# Mutational analysis of an antibody Fv against a bacterial nucleotidyl transferase domain protein

The starting design is an antibody Fv modelled against a bacterial polymerase nucleotidyl transferase domain-containing protein, where it lies across a helical surface and the neighbouring strands and loops.

Target sequence: MDNPNLTKNQKAALQGYLGILQRNYQDKILQVVLFGSVARGECDQESDIDLLVVLKNGDRRLRDEISMASFDLILKYDVILSPMVMDRETYEWHKRYKDPLYNSIKKDGIDLWMKR

Starting design: VH: EVKLQESGGGLVQPGGSLKLSCATSGFTFKRAAMYWVRQTPEKRLEWVAYINHYGNFIYYPDTVKGRFTISRDNAKNTLYLQMSRLKSEDTAMYYCARVRGRVGLDYWGQGTTVTVSS VL: DIVLTQSPSSLSASLGDTITITCHASQNGSAIHSWYQQKPGNIPKLLIYKNSNLHTGVPSRFSGSGSGTGFTLTISSLQPEDIATYYCQQLFRPAITFGGGTKLEIK

Predicted starting complex, target first:
Amino acid sequence: MDNPNLTKNQKAALQGYLGILQRNYQDKILQVVLFGSVARGECDQESDIDLLVVLKNGDRRLRDEISMASFDLILKYDVILSPMVMDRETYEWHKRYKDPLYNSIKKDGIDLWMKR
Amino acid sequence: EVKLQESGGGLVQPGGSLKLSCATSGFTFKRAAMYWVRQTPEKRLEWVAYINHYGNFIYYPDTVKGRFTISRDNAKNTLYLQMSRLKSEDTAMYYCARVRGRVGLDYWGQGTTVTVSS
Amino acid sequence: DIVLTQSPSSLSASLGDTITITCHASQNGSAIHSWYQQKPGNIPKLLIYKNSNLHTGVPSRFSGSGSGTGFTLTISSLQPEDIATYYCQQLFRPAITFGGGTKLEIK
């Protein structure tokens, strides 16, 4: 991921997290989308790296594992990395109701995931 | 000015329930991860619950897992702790606290006392 | 489970002294430590974050150091307002662990 406004540590953390997802959870993940201020290019070193992670079939244990994995990168690179992990059914409800999350993803979201 | 104010504490019998609230202002609550931390009568500090800013990742120490439920209402800028099956060892001052990224607990509330006695 | 062993549990010192409080983790955790001050009758307040950084408004006579499993809070030129209990904390997210505290008295 090359975002010219990200610090070296932010880039490393994002790449490291995506690497964990690809190595360990690739068959479980439908989509990963960068959103929020980083996706809009309105970021600095204290900005959250907001990621939507949509699971093909979700259970609570899997959502927790994927969320927990982000803490290793947060600590290693001293950044703010904020995954929002949900299953496909939950994300489809956001799409159906066109709520603020969905509108943000549609307007500014950057797809970081290899499509199937 | 950042403000955190807990409420809902009180005296309760063992096995009872209480719901604590933490009203917040002066910061963007929906962007902050939150903890509940308690201080025992022996002055020991213990974390009790964690919730991320989205409210979709929650974690507890084993001592309270299954008995306590953390939740948040980002529209009302309020954090909650539902406590059930209370034990005497749950007697403590309960604080809500903000986590800012990788910085520790930078703002604490004033606390609310929970006393569990037979 | 990480256990933080804080030493000493209590300490009596004179005004102007330099004192050191140590904190040892049972495992090499995140290596990120914070220190808190709790004055009598008050809530805990953040002093040091990310091992050695002073929180806003903390006098420079406070300093933090250490890495791995060993961490130190140093207070130089002790003042009357430094009467407090001091806690270390290791940040291993989402779990956090506190030391048992060091009660500081000044004579």

Binder residues are marked HC (heavy chain) or LC (light chain) and numbered sequentially along each chain; unmarked residues belong to the target. On the helical surface, HC Phe57 lies against Asp64, Ser67, Met68 and Phe71. Around it, HC Tyr50 and LC Arg93 meet Phe71, HC Tyr59 meets Met68, LC Pro94 touches both, and LC Ser30 reaches Leu75.

On the strands, HC Tyr54 covers Ser82, Pro83 and Met84 and hydrogen-bonds to Asp50, while HC Asn56 bonds to the Val85 backbone. Salt bridges join HC Arg31 to Asp48 and Asp50, HC Arg102 to Glu46 and Asp78, and LC Lys50 to Asp78. All structures and binding changes described here are computed, not measured.

## 1. LC Leu91Asn + LC Arg93Ser

This pair is predicted to be deleterious, so the starting design remains the running best. LC Arg93 rests against Phe71, whereas the short serine only grazes Phe71 and Leu75. LC position 91 makes marginal contact with Leu75 before and after. Poorer coverage of Phe71 is a plausible cause, although replacing the hydrophobic leucine may also matter.

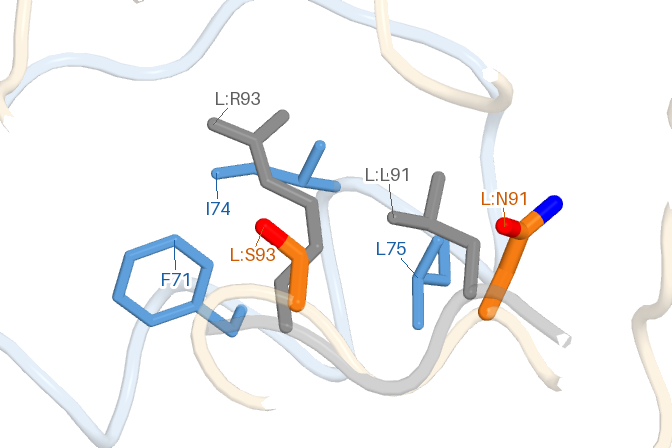
LC Arg93Ser + LC Leu91Asn near Phe71, Ile74 and Leu75, with old side chains in gray, new ones in orange and target residues in blue. The close-ups each come from a single predicted structure, whose polar contacts are dashed; the text follows the consensus of the predictions, so the two can differ.

## 2. HC His53Lys

HC His53Lys comes out ahead in the prediction and becomes the running best. Histidine only brushes Asp48, Asp50 and Ser82, but lysine forms salt bridges with both aspartates. Its reach and positive charge probably suit this acidic patch, even though HC Arg31 gives up Asp48. Next door, HC Tyr54 gains contact with Phe35.

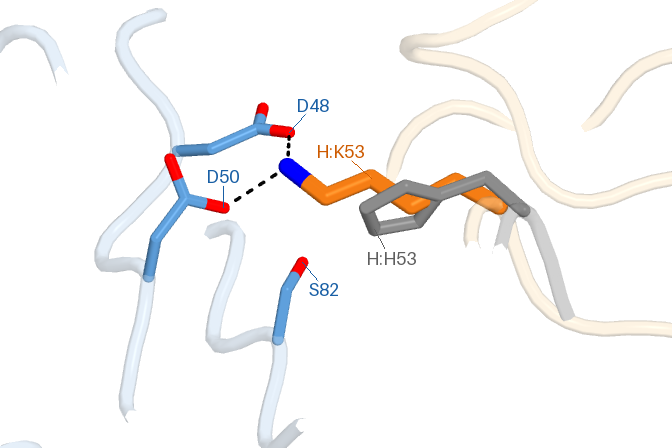
HC His53Lys with target residues Asp48, Asp50 and Ser82.

## 3. HC Tyr54Trp + LC Ile32Tyr

The design outperforms the running best in silico, and both mutations are carried forward. HC Trp54 keeps the tyrosine's contacts with Phe35, Ser82 and Met84, including a bond to the Ser82 backbone, and lies against Asp50 instead of hydrogen-bonding to it. LC Tyr32 settles onto Leu75, which isoleucine scarcely reaches.

Elsewhere, HC Arg31 and HC Arg100 gain salt bridges to Asp48, and the latter bonds to the Glu46 backbone. Larger aromatic surfaces may fill the interface better, but neither mutation can be credited alone.

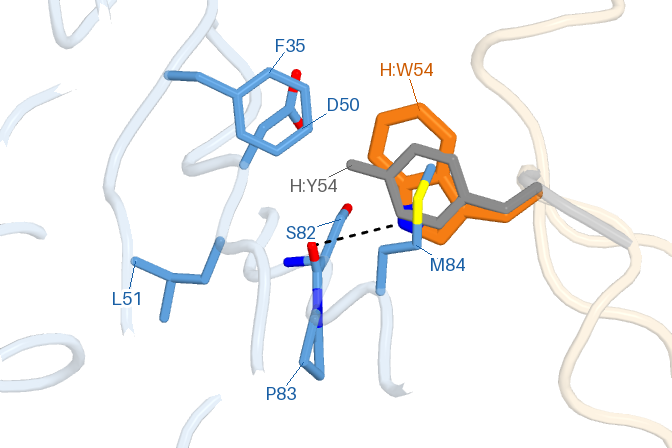
HC Tyr54Trp among target residues Phe35, Asp50, Ser82, Pro83 and Met84.

## 4. HC Tyr59Trp + HC Val103Ile

These mutations are predicted to be neutral together and are not retained. Tryptophan adds Asp64 to the existing Met68 contact, and isoleucine meets Leu75 as valine does. Any benefit may be offset by losses elsewhere: HC Arg100 no longer pairs with Asp48, and LC Leu91 loses its hold on Leu75.

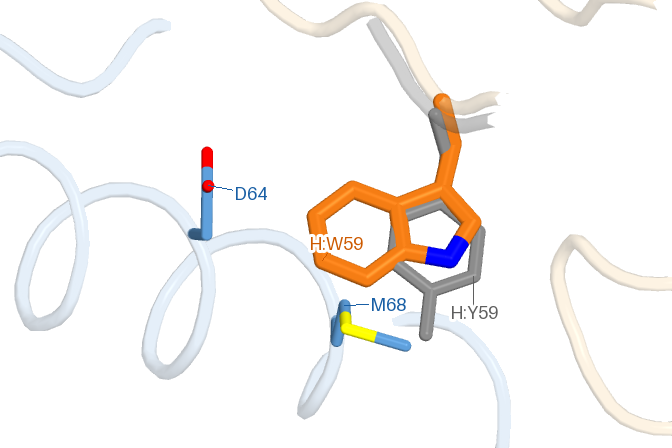
HC Tyr59Trp beside target residues Asp64 and Met68.

## 5. HC Tyr59Asn + HC Arg100Ser

This design comes out behind in the prediction, leaving the running best unchanged. Neither smaller residue keeps a stable target contact. The binder loses the ring against Met68 and the arginine's interactions with Glu46, Asp48 and Ile80, as well as the contact between LC Leu91 and Leu75. Either mutation could account for the decline.

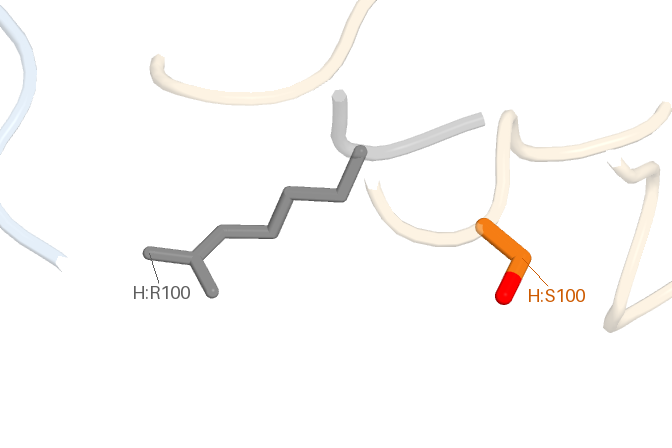
HC Arg100Ser, with the old binder superimposed on the new pose and no target residue near enough to draw.

## 6. HC Asn56Asp + LC Arg93Leu

The combination is predicted to be beneficial and becomes the running best. LC Arg93, which at this stage forms a salt bridge with Asp72, gives way to a leucine lying against Phe71 and Leu75. HC Asp56 preserves the asparagine's hydrogen bond to the Val85 backbone.

A better hydrophobic match at LC position 93 is the more visible explanation, though the aspartate may contribute. HC Lys53 loses contact with Ser82, and HC Arg100 loses its bonds to Glu46 and Asp48, suggesting that these interactions are dispensable here.

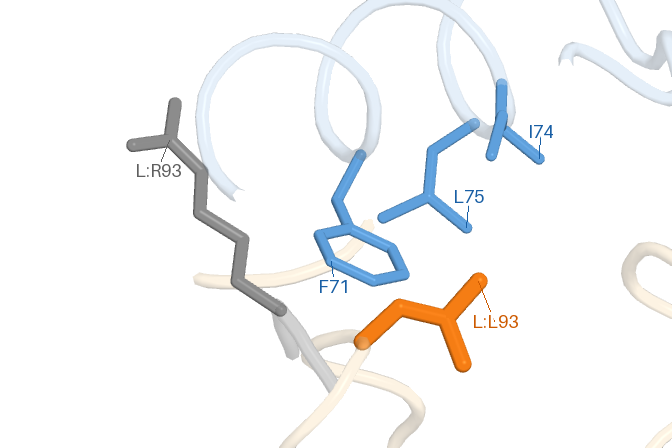
LC Arg93Leu near target residues Phe71, Ile74 and Leu75, with the old binder superimposed on the new pose.

## 7. HC Arg102Tyr

Predicted to be harmless but no improvement, HC Arg102Tyr is not kept. Tyrosine retains contact with Ile74 and exchanges the Asp78 salt bridge for contact with Leu75, where LC Phe92 also takes over from LC Leu93. New nonpolar contact may compensate for the lost charge pair.

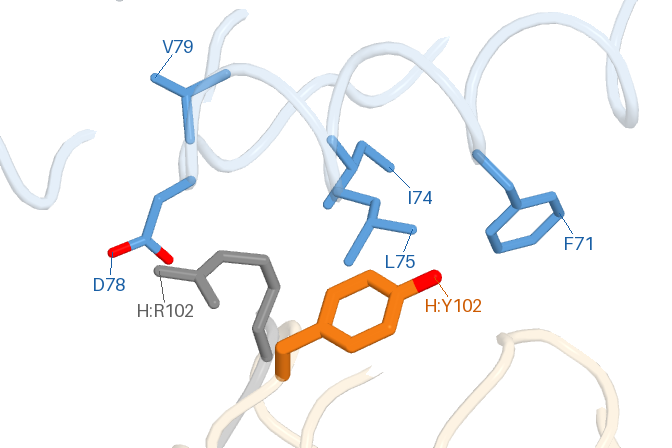
HC Arg102Tyr with target residues Ile74, Leu75 and Asp78.

## 8. HC Asp56Ser + HC Phe57Thr

This pair underperforms by a wide margin in silico and is discarded. HC Phe57 spans Asp64, Ser67, Met68 and Phe71, whereas threonine merely skims Ser67 and Pro83. Serine loses the Val85 backbone bond and only grazes Met84.

HC Trp54 also loses its backbone bonds to Ser82 and Pro83, and new contacts from HC Tyr59 to Asp64 and Phe71 do not make up the difference. Removing the ring from the helix is probably costly, but its effect cannot be separated from that of the serine.

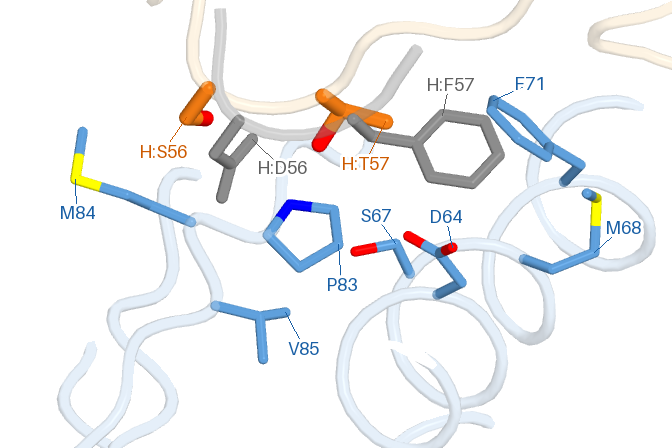
HC Phe57Thr + HC Asp56Ser with target residues Asp64, Ser67, Met68, Phe71 and Pro83 to Val85.

## 9. HC Ala33Trp + HC Trp54Phe

The prediction places this design level with the running best, which stands. Phenylalanine covers much the same surface as HC Trp54 but, lacking the indole NH, makes no backbone hydrogen bonds. HC Trp33 reaches Phe71 and Ile74, which alanine does not, and HC Asp56 gains contact with Met84. The mutations may each be neutral, or a gain may cancel a loss.

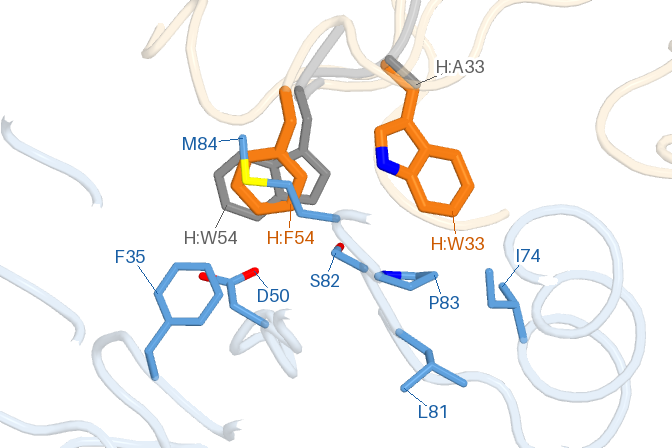
HC Trp54Phe + HC Ala33Trp with target residues Phe35, Asp50, Ile74, Ser82 and Met84.

## 10. HC Gly101Lys

HC Gly101Lys is predicted to be neutral and is not adopted. Glycine has no persistent target contact, and lysine only just reaches Glu46. Nearby adjustments appear to balance out: HC Arg102 gains Ile80 and LC Leu93 gains Ile74, while HC Trp54 loses its bond to Pro83.

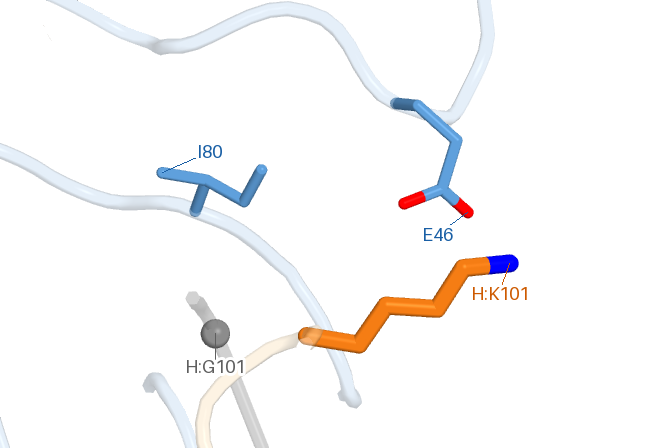
HC Gly101Lys near target residues Glu46 and Ile80.

## 11. HC Gly101Lys + LC Ala31Lys

Together, the two lysines make no appreciable difference in silico, and neither is kept. HC Lys101 now forms a salt bridge with Glu46 and lies against Ile80, while LC Lys31 brushes Leu75. The bond from HC Trp54 to Pro83 is again lost. The new charge pair may do little more than repay the cost of removing water from its partners.

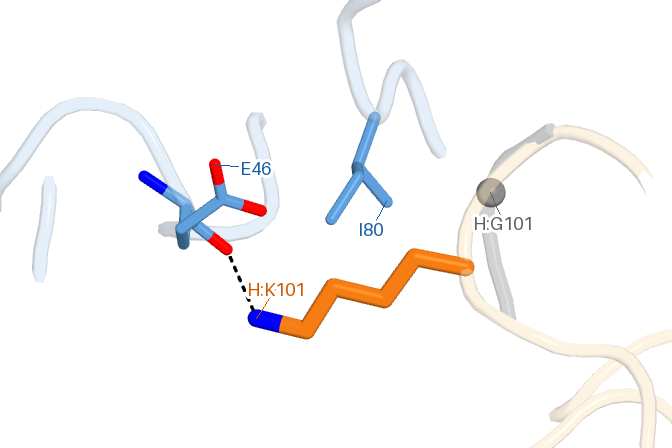
HC Gly101Lys in the double mutant, with target residues Glu46 and Ile80.

## 12. HC Val103Leu + LC Ala31Lys

The predicted effect is neutral, so the running best holds. Neither original residue engages the target consistently in that design. Leucine makes only glancing contact with Ile74 and Asp78, and lysine finds no stable partner, consistent with both positions being peripheral.

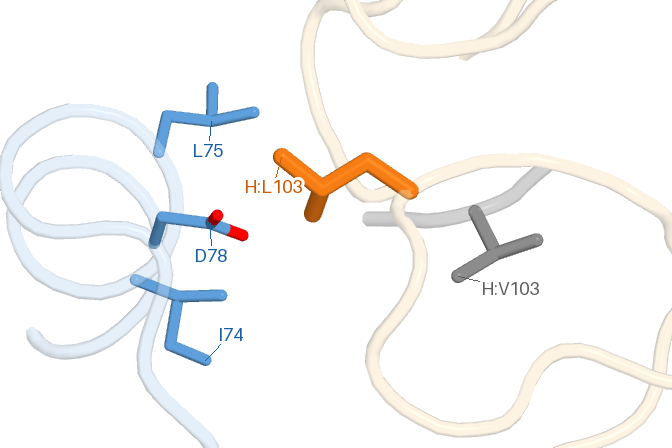
HC Val103Leu near target residues Ile74, Leu75 and Asp78.

## 13. LC Tyr32Trp

LC Tyr32Trp comes out even in the prediction and is set aside. Tryptophan lies against Asp78 instead of Leu75, while LC Leu93 gains Ile74. The larger ring seems to relocate contact without improving it.

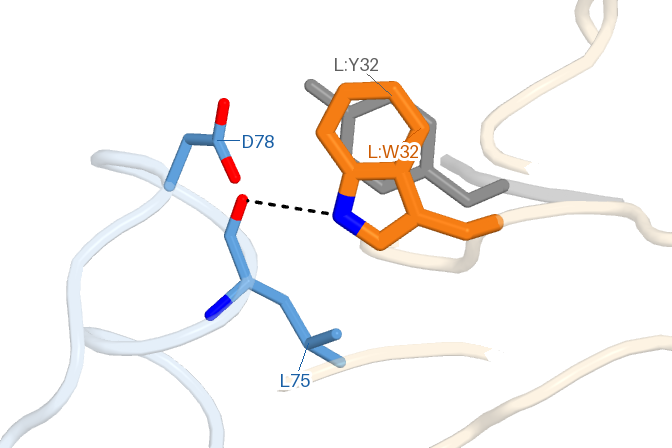
LC Tyr32Trp with target residues Leu75 and Asp78.

## 14. HC Asp56Asn + LC Leu93Val

These mutations are predicted to be harmful together and are dropped. Valine retains Phe71 but, being shorter than leucine, loses Leu75. Asparagine keeps the Val85 backbone bond, while neighbouring HC Trp54 loses its bonds to Ser82 and Pro83. Reduced hydrophobic coverage would fit design 6, but both positions again change together, so the cause remains uncertain.

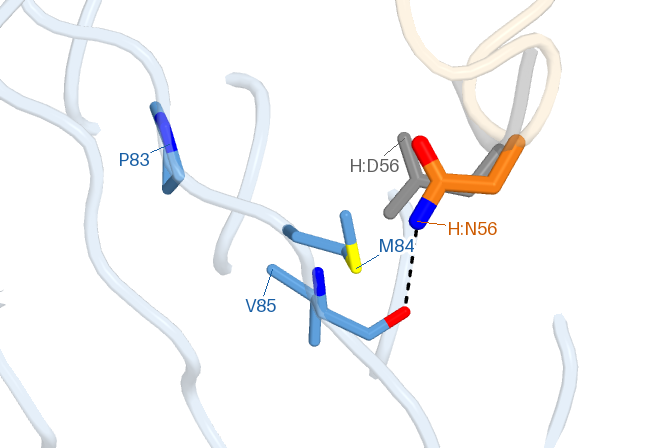
HC Asp56Asn beside target residues Pro83, Met84 and Val85.

## The resulting design and the target's preferences

Design 6 is the overall best and far outperforms the starting design in silico, with a confidently predicted interface. It carries HC His53Lys + HC Tyr54Trp + HC Asn56Asp + LC Ile32Tyr + LC Arg93Leu.

Final design: VH: EVKLQESGGGLVQPGGSLKLSCATSGFTFKRAAMYWVRQTPEKRLEWVAYINKWGDFIYYPDTVKGRFTISRDNAKNTLYLQMSRLKSEDTAMYYCARVRGRVGLDYWGQGTTVTVSS VL: DIVLTQSPSSLSASLGDTITITCHASQNGSAYHSWYQQKPGNIPKLLIYKNSNLHTGVPSRFSGSGSGTGFTLTISSLQPEDIATYYCQQLFLPAITFGGGTKLEIK

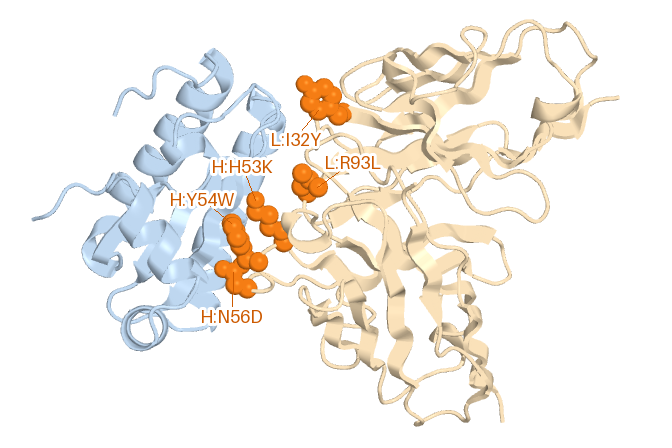
The whole final complex, with the target in pale blue, the binder in pale orange and side chains that differ from the start as orange spheres.

Over the helical surface of Met68, Phe71 and Leu75, the predictions favor aromatic and hydrophobic side chains: phenylalanine at HC 57, rings at HC 59 and LC 32, and leucine at LC 93, supported by the unvaried HC Tyr50 and LC Pro94. Along the strands, they favor an aromatic residue at HC 54 and a hydrogen-bonding partner for the Val85 backbone at HC 56, which is aspartate in the best design. Beside Asp48 and Asp50 they favor lysine at HC 53, the only improvement traced to a single mutation.

Extra positive charge at HC 101 or LC 31 and extra bulk at HC 103 bring no predicted gain, and HC 102 accepts tyrosine as readily as arginine. The changes to avoid, on the evidence of paired mutations, are those that shorten side chains already covering the target, especially small polar replacements at HC 57, HC 59 and LC 93.